Editing a minibinder against a DUF5063 domain-containing protein

The target is a DUF5063 domain-containing protein from Bacteroidota.

Target sequence: MSELRKLIDGITEFGTNPNVELDDNTEILKKQLVGIYHEFLNVEPEFDDGDFEEEPDFDYKKILKNVKFNFPDFGWYSTILDTNQMEPNVEIGIGDELDDLTDIIKDLLEIKWRMENTTEKDAIWHFELKMRTHAEQHIVDLLKRLKERNG

Starting binder, 70 residues: MSKKAKKLIKKFEKIIESMNSKDAELFLSQLKEQIEYFYKKKYGKDISKEDAEEAYEIVKARIEEKLKKQ

Computed backbone of the complex, before any changes:
């Protein structure tokens, strides 16, 4: 089993199993998020012009419910919406640890489905796609927030 | 527009469904680069200029529709 697959399995378990009992779920999650970002930065997709089915629609609400059980203290945090702006043009927004992790897990469940039901090349192309367009920002936002939560 | 370019548009439209406003604004700012990048990574050749421009307008419209509902 590849390192990427192990990381996907570990992270998505927080969204599919409401009762993950590790020594420290948050510490394990941080390690897994760093690991999957490392895998993304080293991804080397190959051409695959195969015509594959669409992944199923994974239910955001079900994933969120499980994430909330596993991380009951996760919630909202303040964030700067555009870090290229300086006062007086800075705009403050609201981030959400639960949404960040749920979005990450949903994207990774879609990749996991492709690893199991299509080809490895198809899964890796979609991994890069979903990371570059969606999950990467949630990963870095969540890692920054988790660092700030504990100082 | 080619069949391959239409398939790429469909992939982007599905991802947009998961985006919040911040995700969508960031994606829009990078959209032209992402179209060219992912087409080449999938098919091993550059997307034509005509297809890239048409794909950009289609996906941009979908992103803007998403942002209006926010």
């Amino acid at each position: 089993m590849s390192e990427l697959r192990k990381l996907i399995d570990g992270i998505t378990e927080f969204g599919t199993n409401p009762n993950v009992e590790l020594d420290d779920n948050t510490e394990i999650l941080k390690k897994q998020l760093v690991g999957i970002y490392h895998e993304f930065l080293n991804v080397e997709p190959e051409f695959d012009d195969g015509d594959f089915e669409e992944e199923p629609d994974f239910d955001y609400k079900k994933i969120l419910k499980n994430v909330k059980f596993n991380f009951p203290d996760f919630g909202w945090y303040s964030t700067i919406l555009d870090t290229n702006q300086m006062e007086p043009n800075v705009e403050i927004g609201i981030g959400d640890e639960l949404d960040d992790l749920t979005d990450i897990i949903k994207d990774l469940l879609e990749i996991k489905w492709r690893m199991e039901n299509t080809t490895e090349k198809d899964a890796i192309w979609h991994f890069e796609l979903k990371m570059r367009t969606h999950a990467e920002q949630h990963i870095v936002d969540l890692l920054k927030r988790l660092k700030e939560r504990n100082g | 527009m080619s069949k391959k370019a239409k398939k790429l548009i469909k992939k982007f439209e599905k991802i947009i469904e998961s985006m919040n406003s911040k995700d969508a604004e960031l994606f829009l700012s990078q959209l032209k680069e992402q179209i060219e990048y992912f087409y080449k990574k999938k098919y091993g050749k550059d997307i034509s200029k005509e297809d890239a421009e048409e794909a950009y307008e289609i996906v941009k419209a979908r992103i803007e529709e998403k942002l209006k509902k926010q």

Every structure and binding effect here is computed, and none is measured.

1. How does binding shift, if at all, with the binder edits K11->P, F27->Q, F38->M and G44->L? It is predicted to shift far downward, with no reliable placement on the target. K11, in the binder's first helix, forms a salt bridge with target E54, hydrogen bonds to H126 and lies against W125. Proline offers no such chemistry and tends to break helices. It is only one suspect, since the second helix also gives up aromatic contacts at F27 and F38. The starting binder remains the best design so far, and only edits that improve on the best are carried forward.

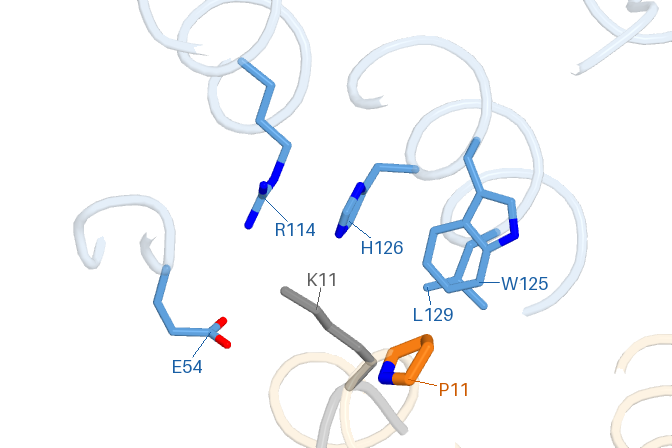
K11->P overlaid on the earlier pose near target E54, W125 and H126, with the old side chain gray, the new one orange and target residues blue. Here and below, any dashes link polar atoms that lie close in one sampled model; only those that persist from model to model count as bonds in the text.

2. Will L8->F and F27->Y let the binder engage the target more strongly? No, far less strongly, the prediction says. Position 8 still touches target W125, and position 27 still touches target T133. Elsewhere some contacts form, but binder K11 and Q34 lose their hydrogen bonds to target H126 and R132. The larger side chains may nudge the helices out of place.

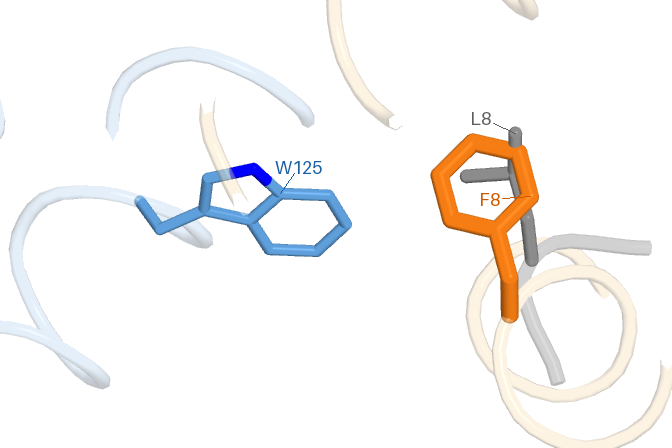
L8->F beside target W125.

3. What is the binding consequence of F27->V and K42->E? Greatly reduced binding is predicted, and the binder finds no dependable pose. K42, late in the second helix, hydrogen bonds to the backbone of target D48, lies against W125 and forms a salt bridge with D122. Glutamate would put negative charge among those aspartates, a plausible penalty, though valine's share is unknown.

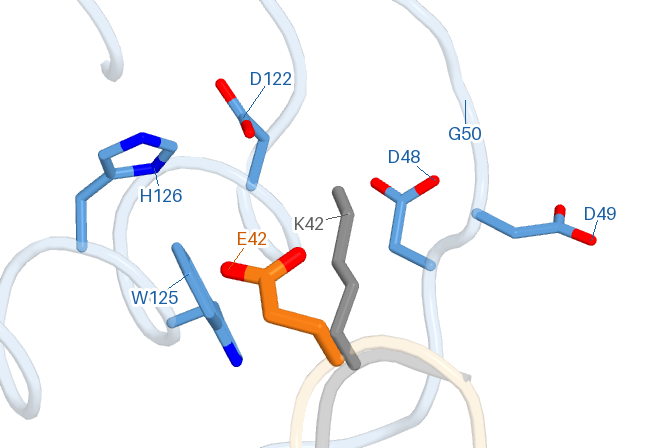
K42->E overlaid on the earlier pose near target D48, D122 and W125.

4. For binding, are K42->N and Y43->S an upgrade or a downgrade? A large predicted downgrade, again without a trustworthy pose. Asparagine lacks the reach and charge that binder K42 brings to target D48 and D122, while serine removes the ring resting against target D49. Together they probably loosen the hold on this acidic loop.

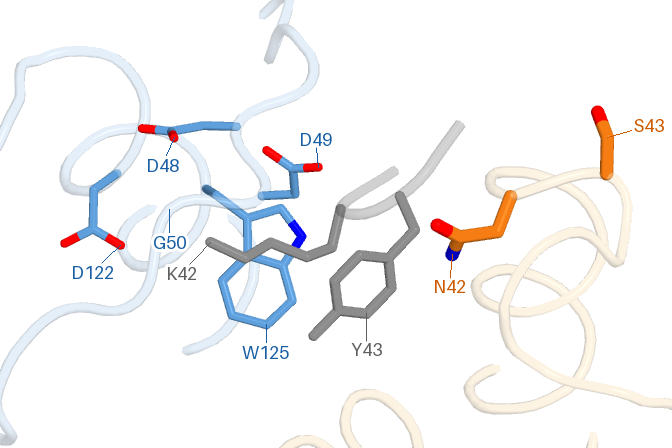
K42->N and Y43->S overlaid on the earlier pose near target D48, D49 and D122.

5. Which way does binding move with Q34->H, F38->Y, K41->A and K49->P? Sharply downward, as modelled. Binder F38 nestles among target W125, E128, L129 and R132; tyrosine keeps most of this but loses R132. Histidine drops the hydrogen bond that Q34 makes to that same arginine, and alanine only grazes target P45, where K41 rests. Position 49, in the third helix, has no lasting contact either way. Losing R132 may matter, but no edit is isolated.

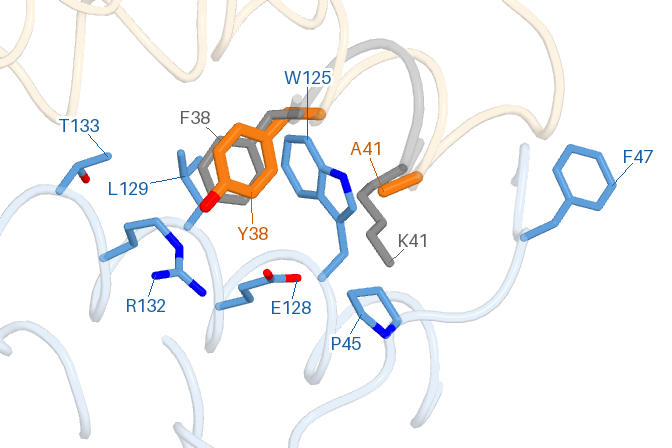
F38->Y and K41->A near target P45, W125, E128, L129 and R132.

6. Do S29->P and K40->Y make the binder hold on more strongly? No, about as strongly, by prediction. In the second helix, K40 only brushes target F47, whereas tyrosine settles against it, a natural pairing of aromatic rings. Position 29 stays clear of the target, and binder Q34 loses its hydrogen bond to target R132. A proline within the helix might cancel a gain from the tyrosine. Neither edit is kept.

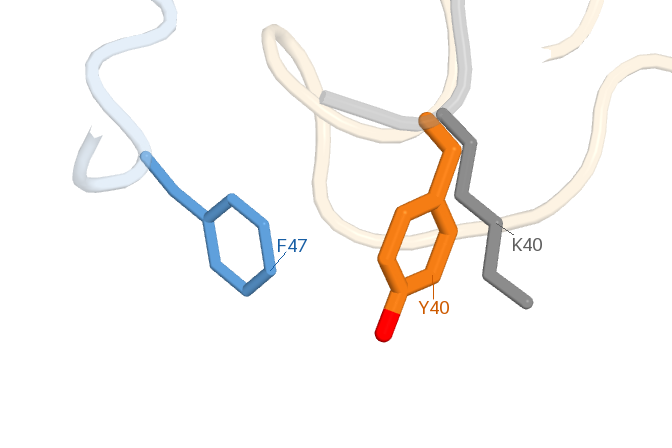
K40->Y beside target F47.

7. What do A24->L and K40->Y mean for binding? Enhanced binding is predicted. Y40 again meets target F47, and binder E33 gains a salt bridge with target R132. Position 24, in the second helix, makes no steady target contact as alanine or leucine. Since the previous design also carries Y40, the difference lies in adding leucine, leaving out proline, or both, perhaps through a steadier helix. This becomes the best design so far, and both edits carry forward.

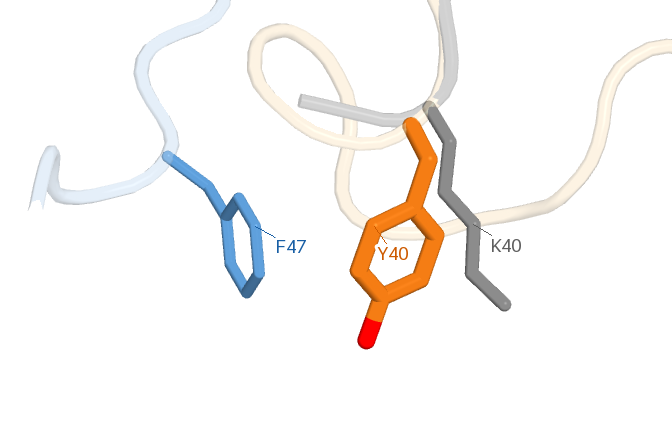
K40->Y and the ring of target F47.

8. Is the design with Y37->N and F38->W a step up or down? A long step down in predicted binding. Binder Y37 hydrogen bonds to target E128 and lies against E128 and R132, all of which the short asparagine gives up. Tryptophan keeps F38's neighbors but loses its backbone hydrogen bond to target W125. Binder K11, F12 and I15 also lose packing contacts, suggesting that the bulkier ring may push the first helix away.

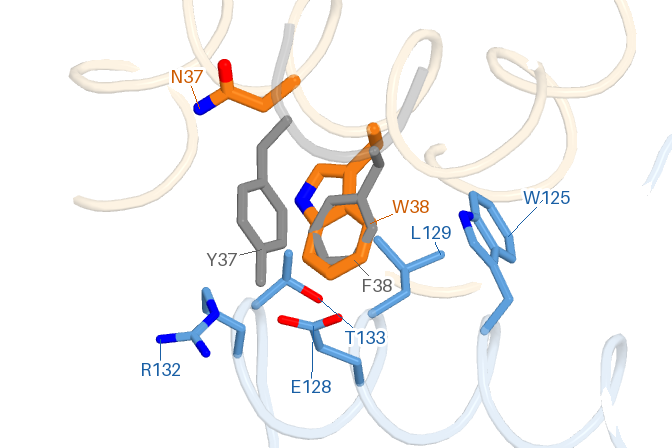
Y37->N and F38->W near target W125, E128, L129 and R132.

9. How does binding respond to I15->S and K42->R? It is expected to fall steeply. Arginine preserves K42's hydrogen bonds to the backbone of target D48 and G50, and adds a salt bridge with D122. In the first helix, however, I15 lies against target K130 and H134, while the small, polar serine touches only T133. Binder S18 and K22 also lose their links to target K106 and D141. The lost hydrophobic bulk seems the likelier cause, though arginine is not cleared.

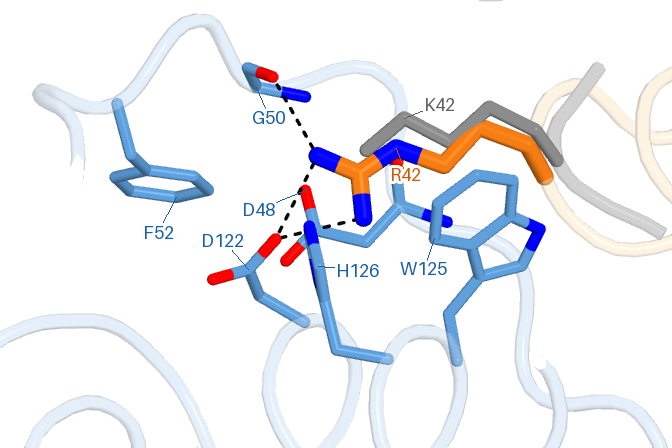
K42->R near target D48, G50, D122 and W125.

10. Can K7->Q and K41->Y strengthen the binder's engagement? No, it is predicted to be far weaker. Binder K7, in the first helix, forms a salt bridge with target D51, which neutral glutamine cannot replace. Tyrosine loses K41's contact with target P45 and finds no steady substitute. The whole binder shifts, and its E33 and Q34 part from target R132. Both lysines may help position it along the target's acidic loop.

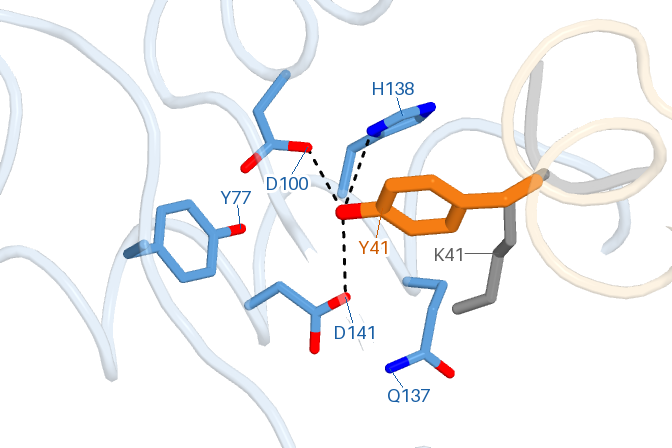
K41->Y, with the old binder overlaid on the new pose, near target Y77, D100, Q137, H138 and D141.

11. What follows for binding from F38->K and K42->Q? A large reduction is predicted, with no convincing pose. Lysine puts a charge where binder F38's ring sits against target W125 and L129, and close to positive R132. Glutamine removes the charge that K42 presents to the target's acidic loop at D48. Either could be costly.

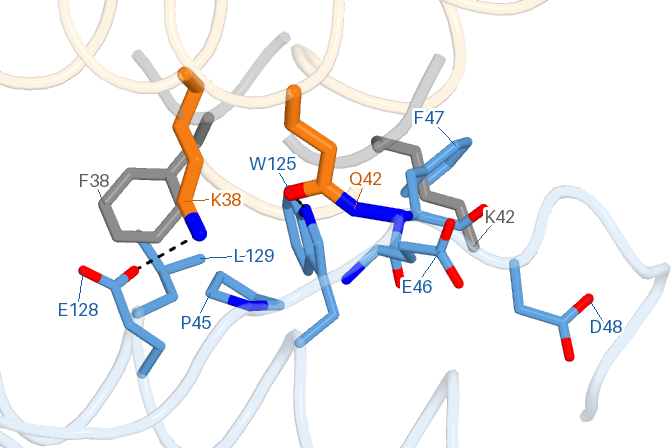
F38->K and K42->Q near target D48, W125, E128 and L129.

12. Do I15->L, K22->F, E33->M and K42->Y amount to an upgrade or a downgrade? A severe downgrade in the prediction, which cannot place the binder with confidence. Binder K22 and E33 form salt bridges with target D141 and R132, and their uncharged replacements cannot. Tyrosine is also unlikely to reproduce K42's backbone hydrogen bonds. Whether the milder leucine edit is tolerated stays hidden among these changes.

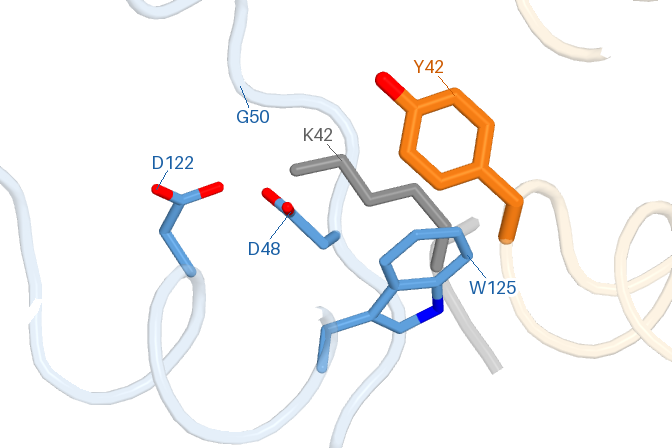
K42->Y near target D48, G50, D122 and W125.

13. Where do I15->K and Y37->R take binding? Far downward, by computation, and no pose is dependable. Binder I15 lies against target K130, and Y37 against target R132, so each edit brings a positive charge beside another. Repulsion and lost packing are plausible reasons, even though arginine could in principle pair with target E128.

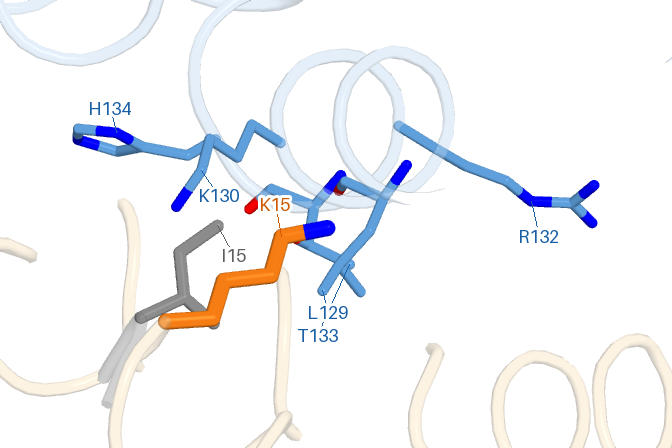
I15->K overlaid on the earlier pose near target L129, K130 and H134.

14. Will the binder grip more strongly with F12->R, D23->Q, F27->Y and Y40->I? No, much less strongly, according to a prediction that leaves its position uncertain. Arginine replaces the binder ring covering hydrophobic target L129, and isoleucine removes the one against target F47. Binder D23 hydrogen bonds to target H134 and H138 while sitting near the like charge of D103. Glutamine would ease that repulsion but might disturb the histidine bonds. With F27 changing too, blame cannot be assigned.

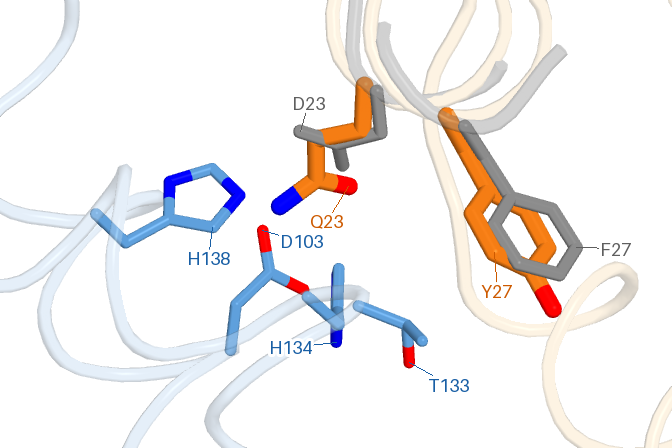
D23->Q and F27->Y overlaid on the earlier pose near target D103, T133, H134 and H138.

15. What is the effect on binding of K22->M, F38->L, K41->Y and Y43->N? Predicted binding is much reduced, with no reliable pose. Methionine cannot keep binder K22's salt bridge with target D141. Leucine is hydrophobic but lacks the flat face that F38 offers the W125 patch of the target. K41's contact with target P45 is also at risk, whereas Y43 only skims the target at this stage.

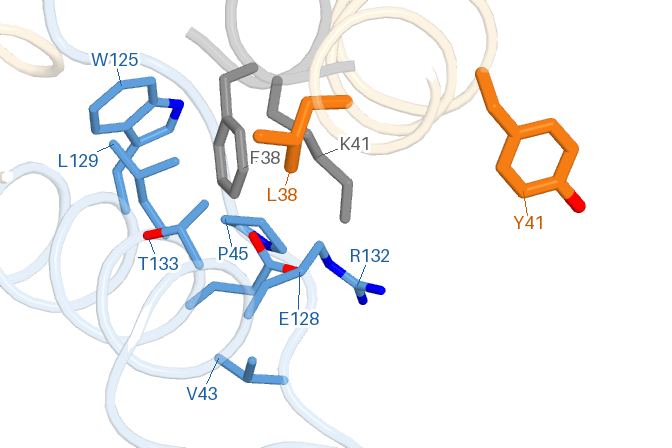
F38->L and K41->Y overlaid on the earlier pose near target P45, W125, L129 and R132.

16. Is the pairing of K7->N and F38->Y an upgrade or a downgrade? A major downgrade in modelled binding. Asparagine loses binder K7's salt bridge with target D51. Tyrosine stays against target W125 and gains a hydrogen bond to E128, but gives up F38's packing with E128, L129 and R132 and its backbone bond to W125. A new hydrogen bond apparently does not repay those combined losses.

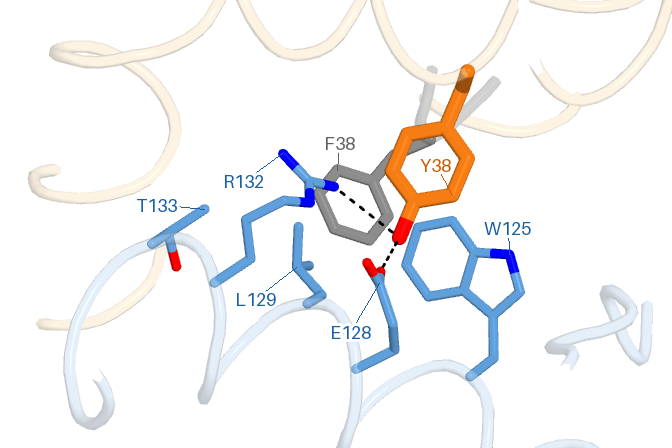
F38->Y near target W125, E128, L129 and R132.

17. Does binding shift with I15->K and L31->Y? It is predicted to drop a long way, without a credible pose. Lysine again replaces the hydrophobic binder side chain beside target K130 and H134. L31, in the second helix, has no steady target contact, so tyrosine might act through the binder's own fold. The edit shared with design 13 casts suspicion on lysine without isolating it.

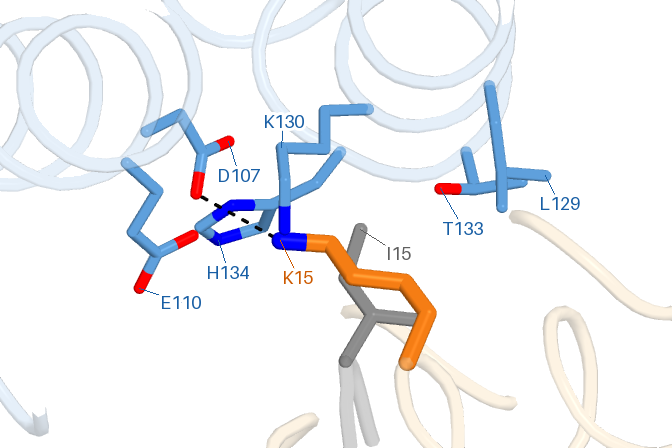
I15->K near target L129, K130, T133 and H134.

18. Will K4->R, E13->I, E25->K and F27->N let the binder engage more strongly? Yes, more strongly, by prediction. Asparagine keeps F27's contact with target T133 and adds a hydrogen bond to its backbone. R4 retains K4's salt bridge with target D49, while positions 13 and 25 make no lasting target contact. Binder K22 now also leans against target Q137, although E33 and Q34 lose their bonds to target R132. The new hydrogen bond is an appealing explanation, but the edits share the credit, and all are kept.

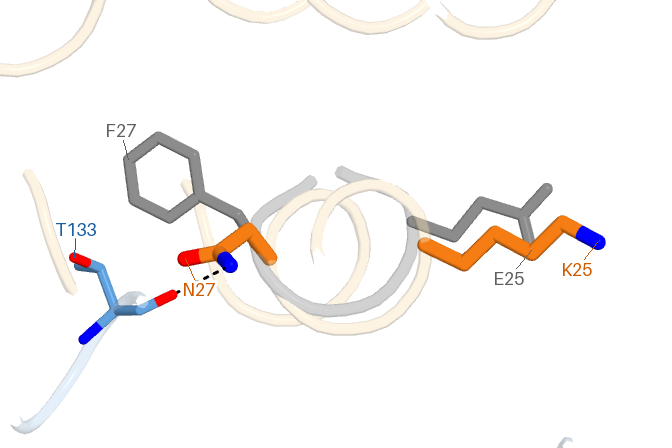
F27->N and E25->K, with target T133.

Design 18 is the best overall. It carries K4->R, E13->I, A24->L, E25->K, F27->N and K40->Y, and is predicted to bind far better than the starting binder, with a confidently modelled interface.

Final sequence: MSKRAKKLIKKFIKIIESMNSKDLKLNLSQLKEQIEYFYYKKYGKDISKEDAEEAYEIVKARIEEKLKKQ

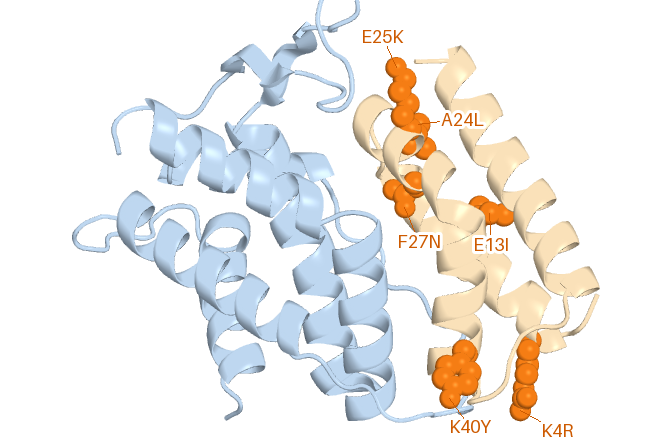
The final complex, with the target pale blue, the binder pale orange and side chains that differ from the start as orange spheres.

What does this target want from a binder? The predictions favor a hydrophobic center, with binder L8, F12, I15 and F38 covering target W125 and L129, and Y37 hydrogen bonding to target E128. Along the target's acidic loop they favor long, positive side chains: binder R4 for D49, K7 for D51, K11 for E55, and K42 for the backbone of D48 and G50. Binder Y40, K41 and Y43 rest against target F47, P45 and D49.

At the other end, the favored contacts are more polar. Binder K22 pairs with target D141, D23 hydrogen bonds to target H134 and H138, and the small amide of N27 reaches the backbone of target T133. Polar bonds from binder positions 33 and 34 to target R132 appear dispensable.

The predictions argue against charges at binder positions 12, 15 and 38, shortening Y37, removing the positive charges facing the acidic loop, and placing proline in the contact helices. Every design that replaces I15, F38 or K42 fares far worse in prediction, even with a similar side chain. Those edits always come with others, so the case for keeping these residues rests on a repeated pattern.